# Side-chain preferences at an antibody interface with a DUF3820 family protein

A tryptophan on a helix of the target, a DUF3820 family protein, lies among tyrosines in an aromatic patch, beside a loop bearing phenylalanine, lysine and glutamate. The binder is an antibody Fv spanning both features. All structures and outcomes described here are computed predictions, plausible but untested by experiment.

Target sequence: MSAIGKQTTDNGQPSMDQQKQLIKLAHTKMPFGKYEGRYLIDLPEYYVVWYHNKGFPKGELGQQLQLIYELKLNGLEHLIRTIKIKFPKP

Starting Fv: VH: EVQLVQSGAEVKKPGSSVKVSCKASGYTFSKLRISWVRQAPGQGLEWMGEIRIEKDETYYAQKFQGRVTITADESTSTAYMELSSLRSEDTAVYYCARPTERSYTGLAYWGQGTLVTVSS VL: NFMLTQPHSVSESPGKTVTISCTRSSGDIYIEYFQWYQQRPGSAPTTVIYRDDERPSGVPDRFSGSIDSSSNSASLTISGLKTEDEADYYCQSFDPITVSFVFGGGTKLTVL

Numbering is sequential along each chain, and binder residues are marked VH or VL. Initially, VL CDR-L1 and CDR-L3 cover target Tyr46, Tyr47, Trp50 and Tyr51 and reach the loop at target Phe32 to Lys34, while VH Arg33 and Arg52 form salt bridges with target Glu36.

## The VL loops and the aromatic patch

The first design, VL F94L/I97F, improves predicted affinity. VL Phe97 meets target Trp50, Tyr51 and Lys54 as isoleucine did, while VL Leu94 largely withdraws from target Phe32 and Gly33. VL Asp28 gains a hydrogen bond to target Trp50. A ring may suit this aromatic surface, but neither replacement can be credited alone. Both are carried forward.

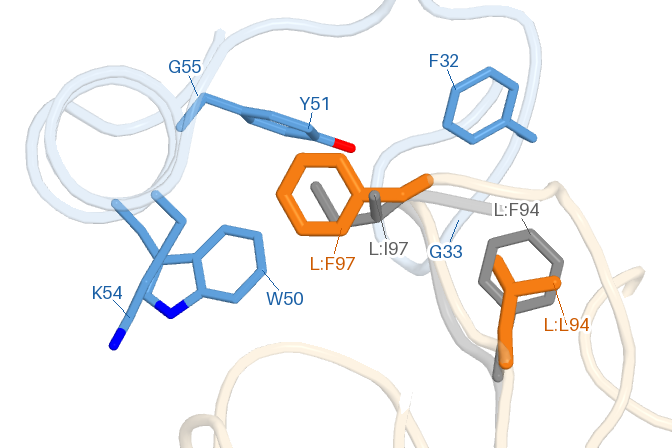
VL F94L/I97F near target Phe32, Trp50, Tyr51 and Lys54, with old side chains gray, new ones orange and target residues blue. These views use one predicted model apiece and draw its polar contacts as dashes; the discussion ignores those that don't recur across predictions.

Calculations indicate that VL Y30G/F97I disfavors complex formation relative to the running best. VL Gly30 keeps the backbone hydrogen bond to target Lys34 but loses target Tyr46, and VL Ile97 no longer reaches target Tyr51. Reduced aromatic packing is a plausible cause.

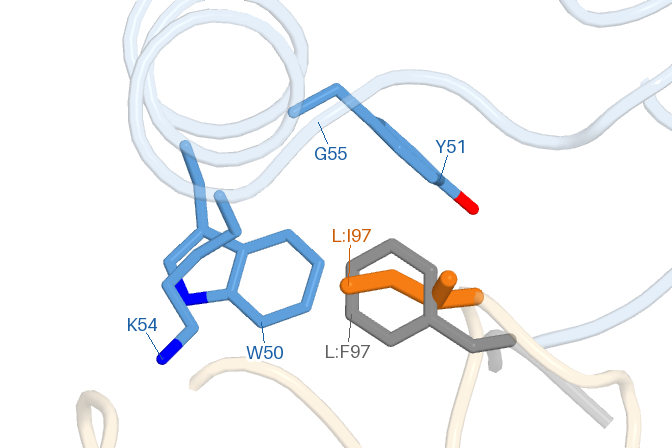
VL F97I beside target Trp50, Tyr51 and Lys54.

The VL I31E variant is expected to bind far worse. Isoleucine nestles among target Tyr46, Tyr47 and Trp50, whereas the glutamate design cannot be placed reliably on the target. Burying a carboxylate among these rings would probably cost too much in lost hydration.

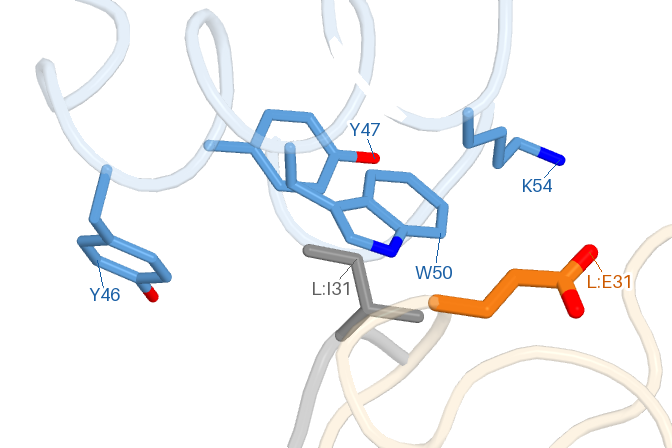
VL I31E with target Tyr46, Tyr47 and Trp50.

The main point about VL E32D is that it leaves the modelled interaction about as strong as before. Aspartate retains the hydrogen bond to the backbone of target Lys34 but loses that to target Tyr47. The bond between VL Asp28 and target Trp50 also goes, perhaps offset by new VL Pro96 contacts with target Phe32 and Tyr51. Glutamate is retained.

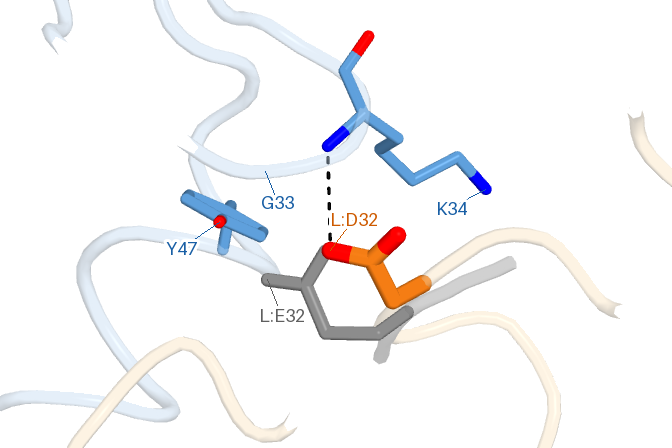
VL E32D with target Gly33, Lys34 and Tyr47.

According to the model, VL Y30G alone probably lowers affinity. The backbone bond to target Lys34 survives, but packing against target Tyr46 disappears, as does the VL Asp28 bond to target Trp50. The tyrosine side chain therefore appears valuable in its own right.

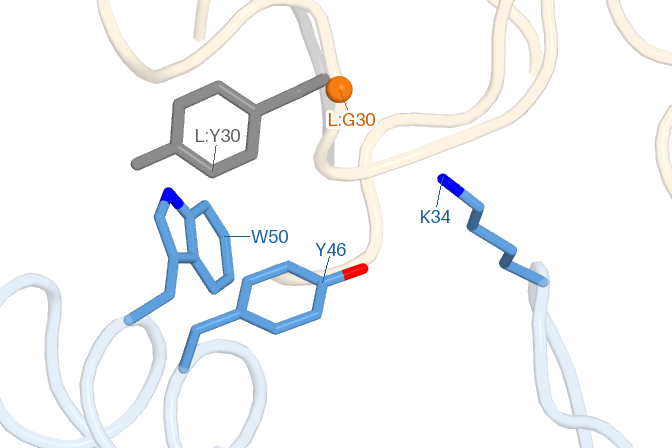
VL Y30G with target Lys34, Tyr46 and Trp50.

VL D28Y registers as a predicted regression from the running best. Tyrosine rests against target Trp50 instead of hydrogen bonding to it, and VL Phe97 loses contact with target Trp50 and Tyr51. Added bulk may thus disturb the neighboring loop's packing.

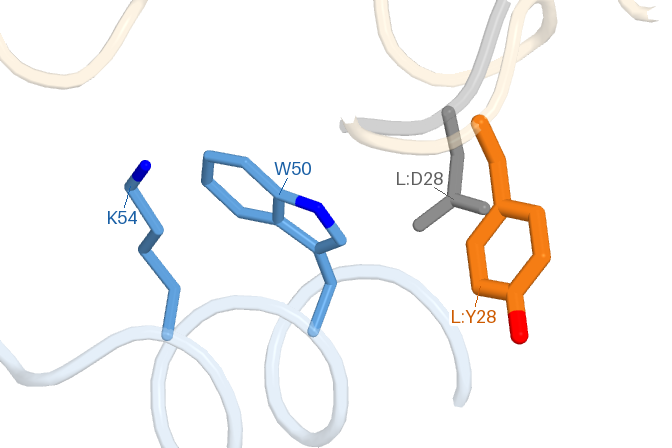
VL D28Y beside target Trp50 and Lys54.

VL Y33E weakens predicted affinity. Both side chains lie against target Lys34, so the contacts do not explain the loss. Notably, placing a carboxylate beside this lysine produces no salt bridge.

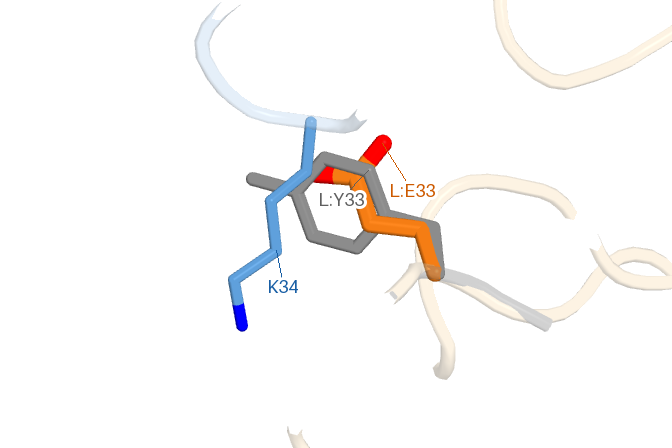
VL Y33E beside target Lys34.

## The target loop and the tryptophan's surroundings

In the calculations, VH T105D with VL Y30G disfavors complex formation. VH Asp105 gives up threonine's contact with target Gly33, and VL Gly30 again loses target Tyr46. Target Glu36 gains hydrogen bonds from VH Ser103 but loses its salt bridge with VH Arg52. Since VL Y30G is unfavorable alone, the aspartate's share is uncertain.

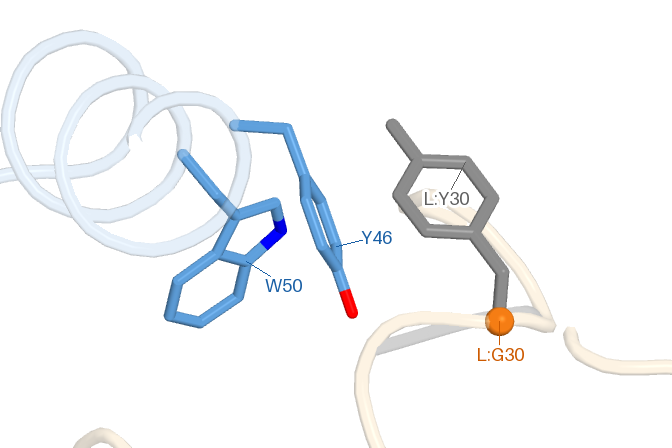
VL Y30G with target Tyr46 and Trp50.

The VL D28L variant is predicted to bind less well. Like tyrosine, leucine exchanges the hydrogen bond to target Trp50 for packing, while VL Phe97 disengages from target Trp50 and Tyr51. The shared pattern suggests that a small polar residue fits here better than a hydrophobic one.

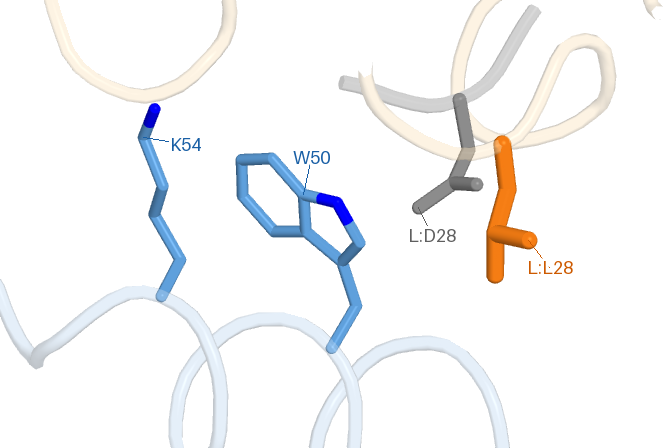
VL D28L beside target Trp50 and Lys54.

The essential result for VH R33I with VL P96A is a much weaker modelled interaction. VH Ile33 cannot form arginine's salt bridge and only grazes target Glu36. VL Ala96 loses proline's packing against target Trp50 and scarcely reaches target Phe32 and Tyr51. Either loss could dominate.

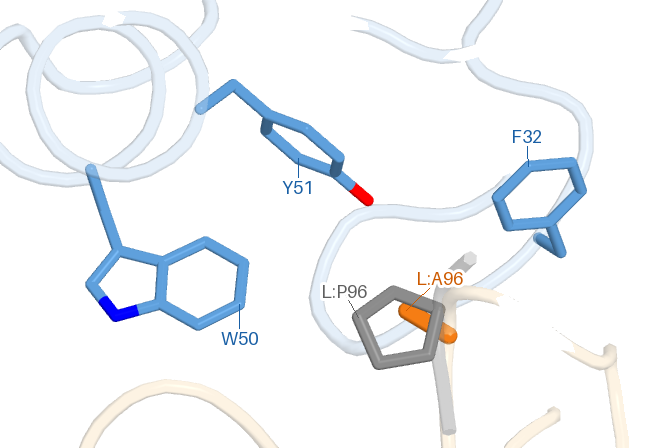
VL P96A with target Phe32, Trp50 and Tyr51.

By the model's estimate, VH R52I probably lowers affinity sharply. Arginine donates a hydrogen bond to the backbone of target Pro31 and pairs with target Glu36, whereas isoleucine makes no lasting contact. The position seems to need arginine's reach and charged, hydrogen-bonding tip.

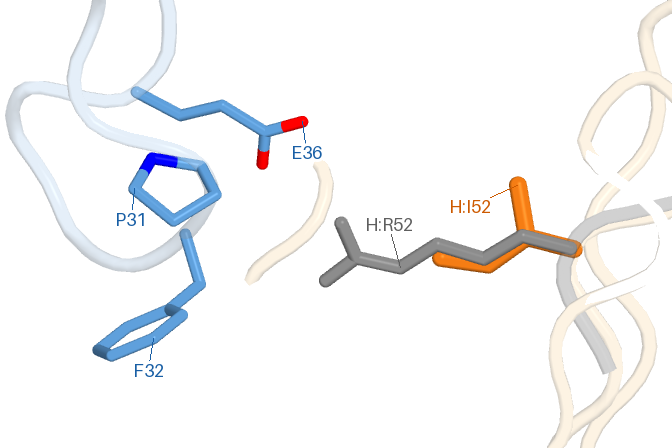
VH R52I with target Pro31, Phe32 and Glu36.

## CDR-L3 between loop and helix

VL P96F ranks as a predicted improvement on the running best and is carried forward. Where proline touched target Trp50, phenylalanine reaches target Met30, Phe32, Tyr51 and Pro57, plausibly filling a hydrophobic recess. VL Phe97 loses target Trp50, but CDR-L1 packs more extensively: VL Tyr30, Ile31 and Glu32 settle against target Trp50, Tyr51 and Tyr47, respectively.

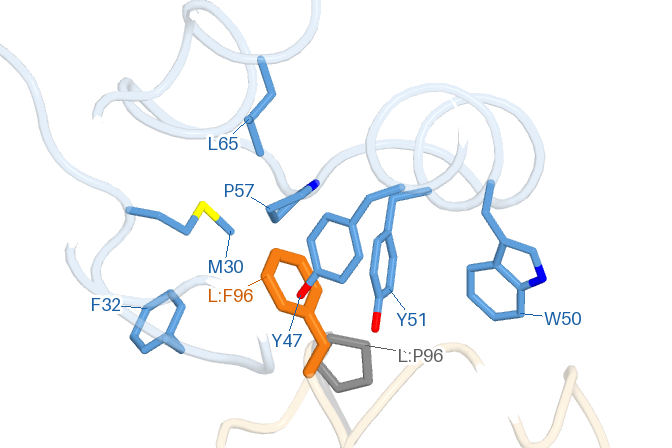
VL P96F among target Met30, Phe32, Tyr51 and Pro57.

Calculations indicate that VL F96P/V99T strongly disfavors complex formation. Proline returns to target Trp50 and keeps target Tyr51, but abandons target Met30, Phe32 and Pro57. VL Thr99 still touches target Phe32, although it brings a hydroxyl where valine offered a methyl. Lost packing and added polarity may both contribute.

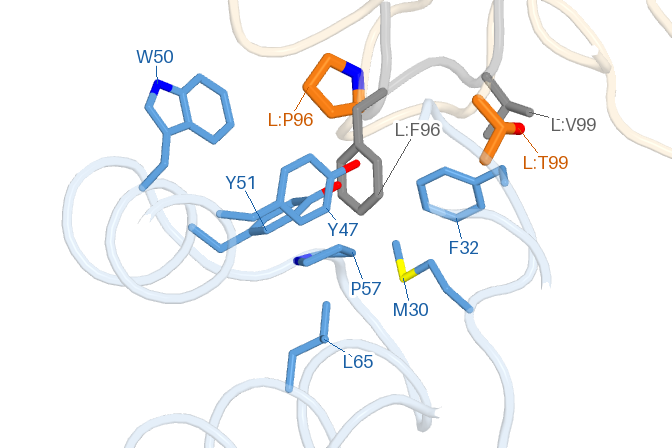
VL F96P/V99T with target Met30, Phe32, Trp50, Tyr51 and Pro57.

## The VH contacts and CDR-L1

The design combining VH R52E with VL G27Q is expected to bind far worse, and no dependable arrangement of the complex emerges. VL Gly27 only brushed target Trp50, whereas VH Arg52 engaged target Pro31 and Glu36. Repulsion between the glutamates is a reasonable inference, consistent with VH R52I in favoring arginine, though the glutamine's effect is not isolated.

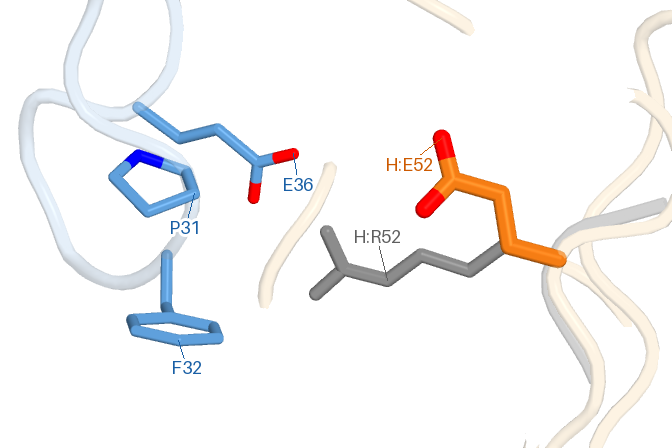
VH R52E laid onto the earlier design's pose, with target Pro31, Phe32 and Glu36.

What matters about VH Y104Q with VL Y30T is that it greatly weakens the computed interaction. VH Gln104 preserves contact with target Glu36. VL Thr30 keeps the backbone bond to target Lys34 but loses target Tyr46 and Trp50, and the VL Asp28 hydrogen bond disappears. This resembles VL Y30G, although the VH replacement may add to the cost.

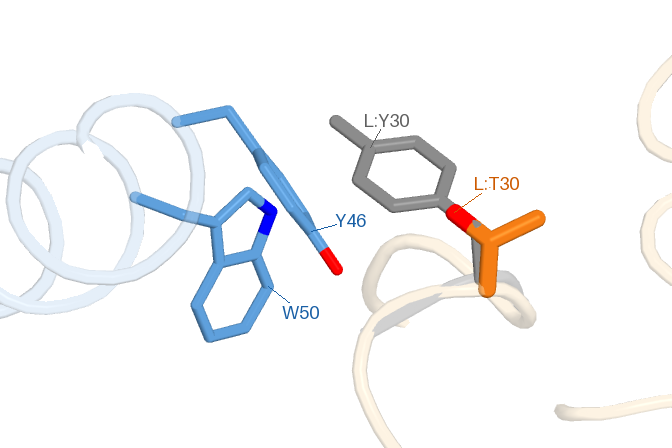
VL Y30T with target Tyr46 and Trp50.

According to the model, VL F34V probably raises affinity, and it joins the running best. Neither side chain makes persistent contact with the target, so the contacts offer no explanation. An indirect effect on how the binder's loops sit is possible.

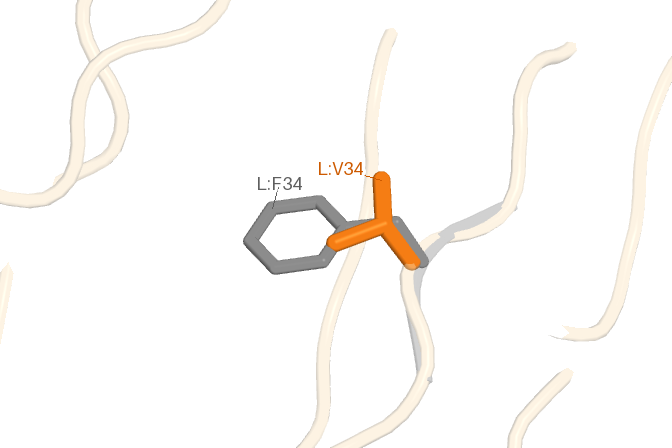
VL F34V, with no target residue near enough to be drawn.

VL Y33F/F96P shows essentially no predicted change from the running best and is not adopted. VL Phe33 lies against target Lys34 as tyrosine did. Proline again loses target Met30, Phe32 and Pro57, while it and VL Phe97 regain target Trp50. That repacking, VL Phe33 or the VL Val34 background might compensate, so the advantage of VL Phe96 may depend on context.

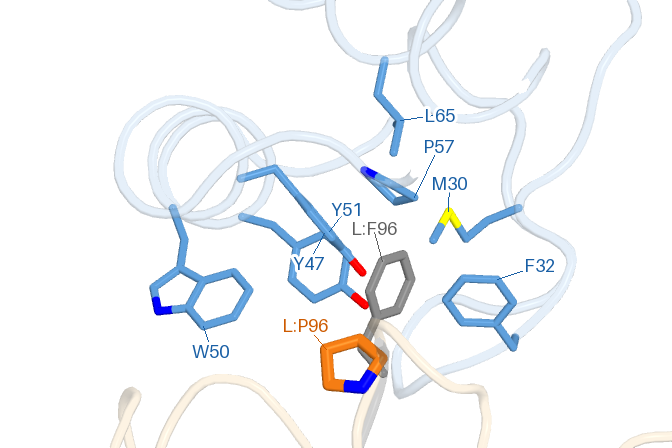
VL F96P with target Met30, Phe32, Trp50, Tyr51 and Pro57.

## The interface as a whole

The best design overall carries VL F34V/F94L/P96F/I97F with VH unchanged. It is predicted to bind far better than the start, and its interface is modelled with confidence.

Final Fv: VH: EVQLVQSGAEVKKPGSSVKVSCKASGYTFSKLRISWVRQAPGQGLEWMGEIRIEKDETYYAQKFQGRVTITADESTSTAYMELSSLRSEDTAVYYCARPTERSYTGLAYWGQGTLVTVSS VL: NFMLTQPHSVSESPGKTVTISCTRSSGDIYIEYVQWYQQRPGSAPTTVIYRDDERPSGVPDRFSGSIDSSSNSASLTISGLKTEDEADYYCQSLDFFTVSFVFGGGTKLTVL

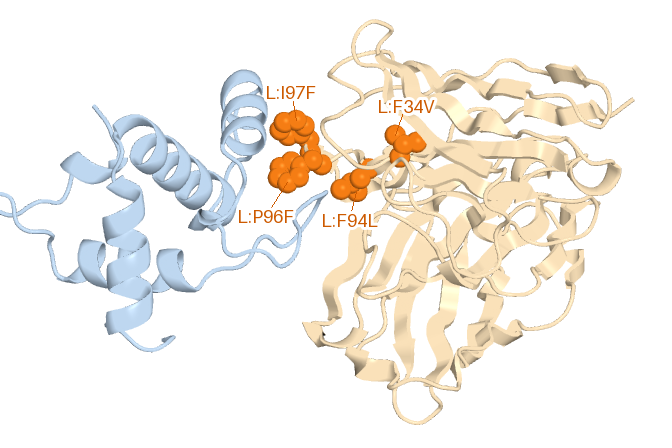
The final complex, with the target pale blue, the binder pale orange and side chains that differ from the start as orange spheres.

Over the target's aromatic patch, the predictions favor hydrophobic cover: tyrosine at VL 30, isoleucine at VL 31 and, with some dependence on context, phenylalanine at VL 96. VL Leu94, Phe97 and Val99 are supported only by combined replacements. Nearby, they favor a small hydrogen-bond acceptor at VL 28, either acidic residue at VL 32, and an aromatic ring at VL 33 against target Lys34. At target Glu36 they favor arginine, clearly at VH 52 and probably at VH 33.

The same predictions argue against charge at VL 31, small side chains at VL 30, hydrophobic bulk at VL 28, glutamate at VL 33 and removal of the positive charge facing target Glu36.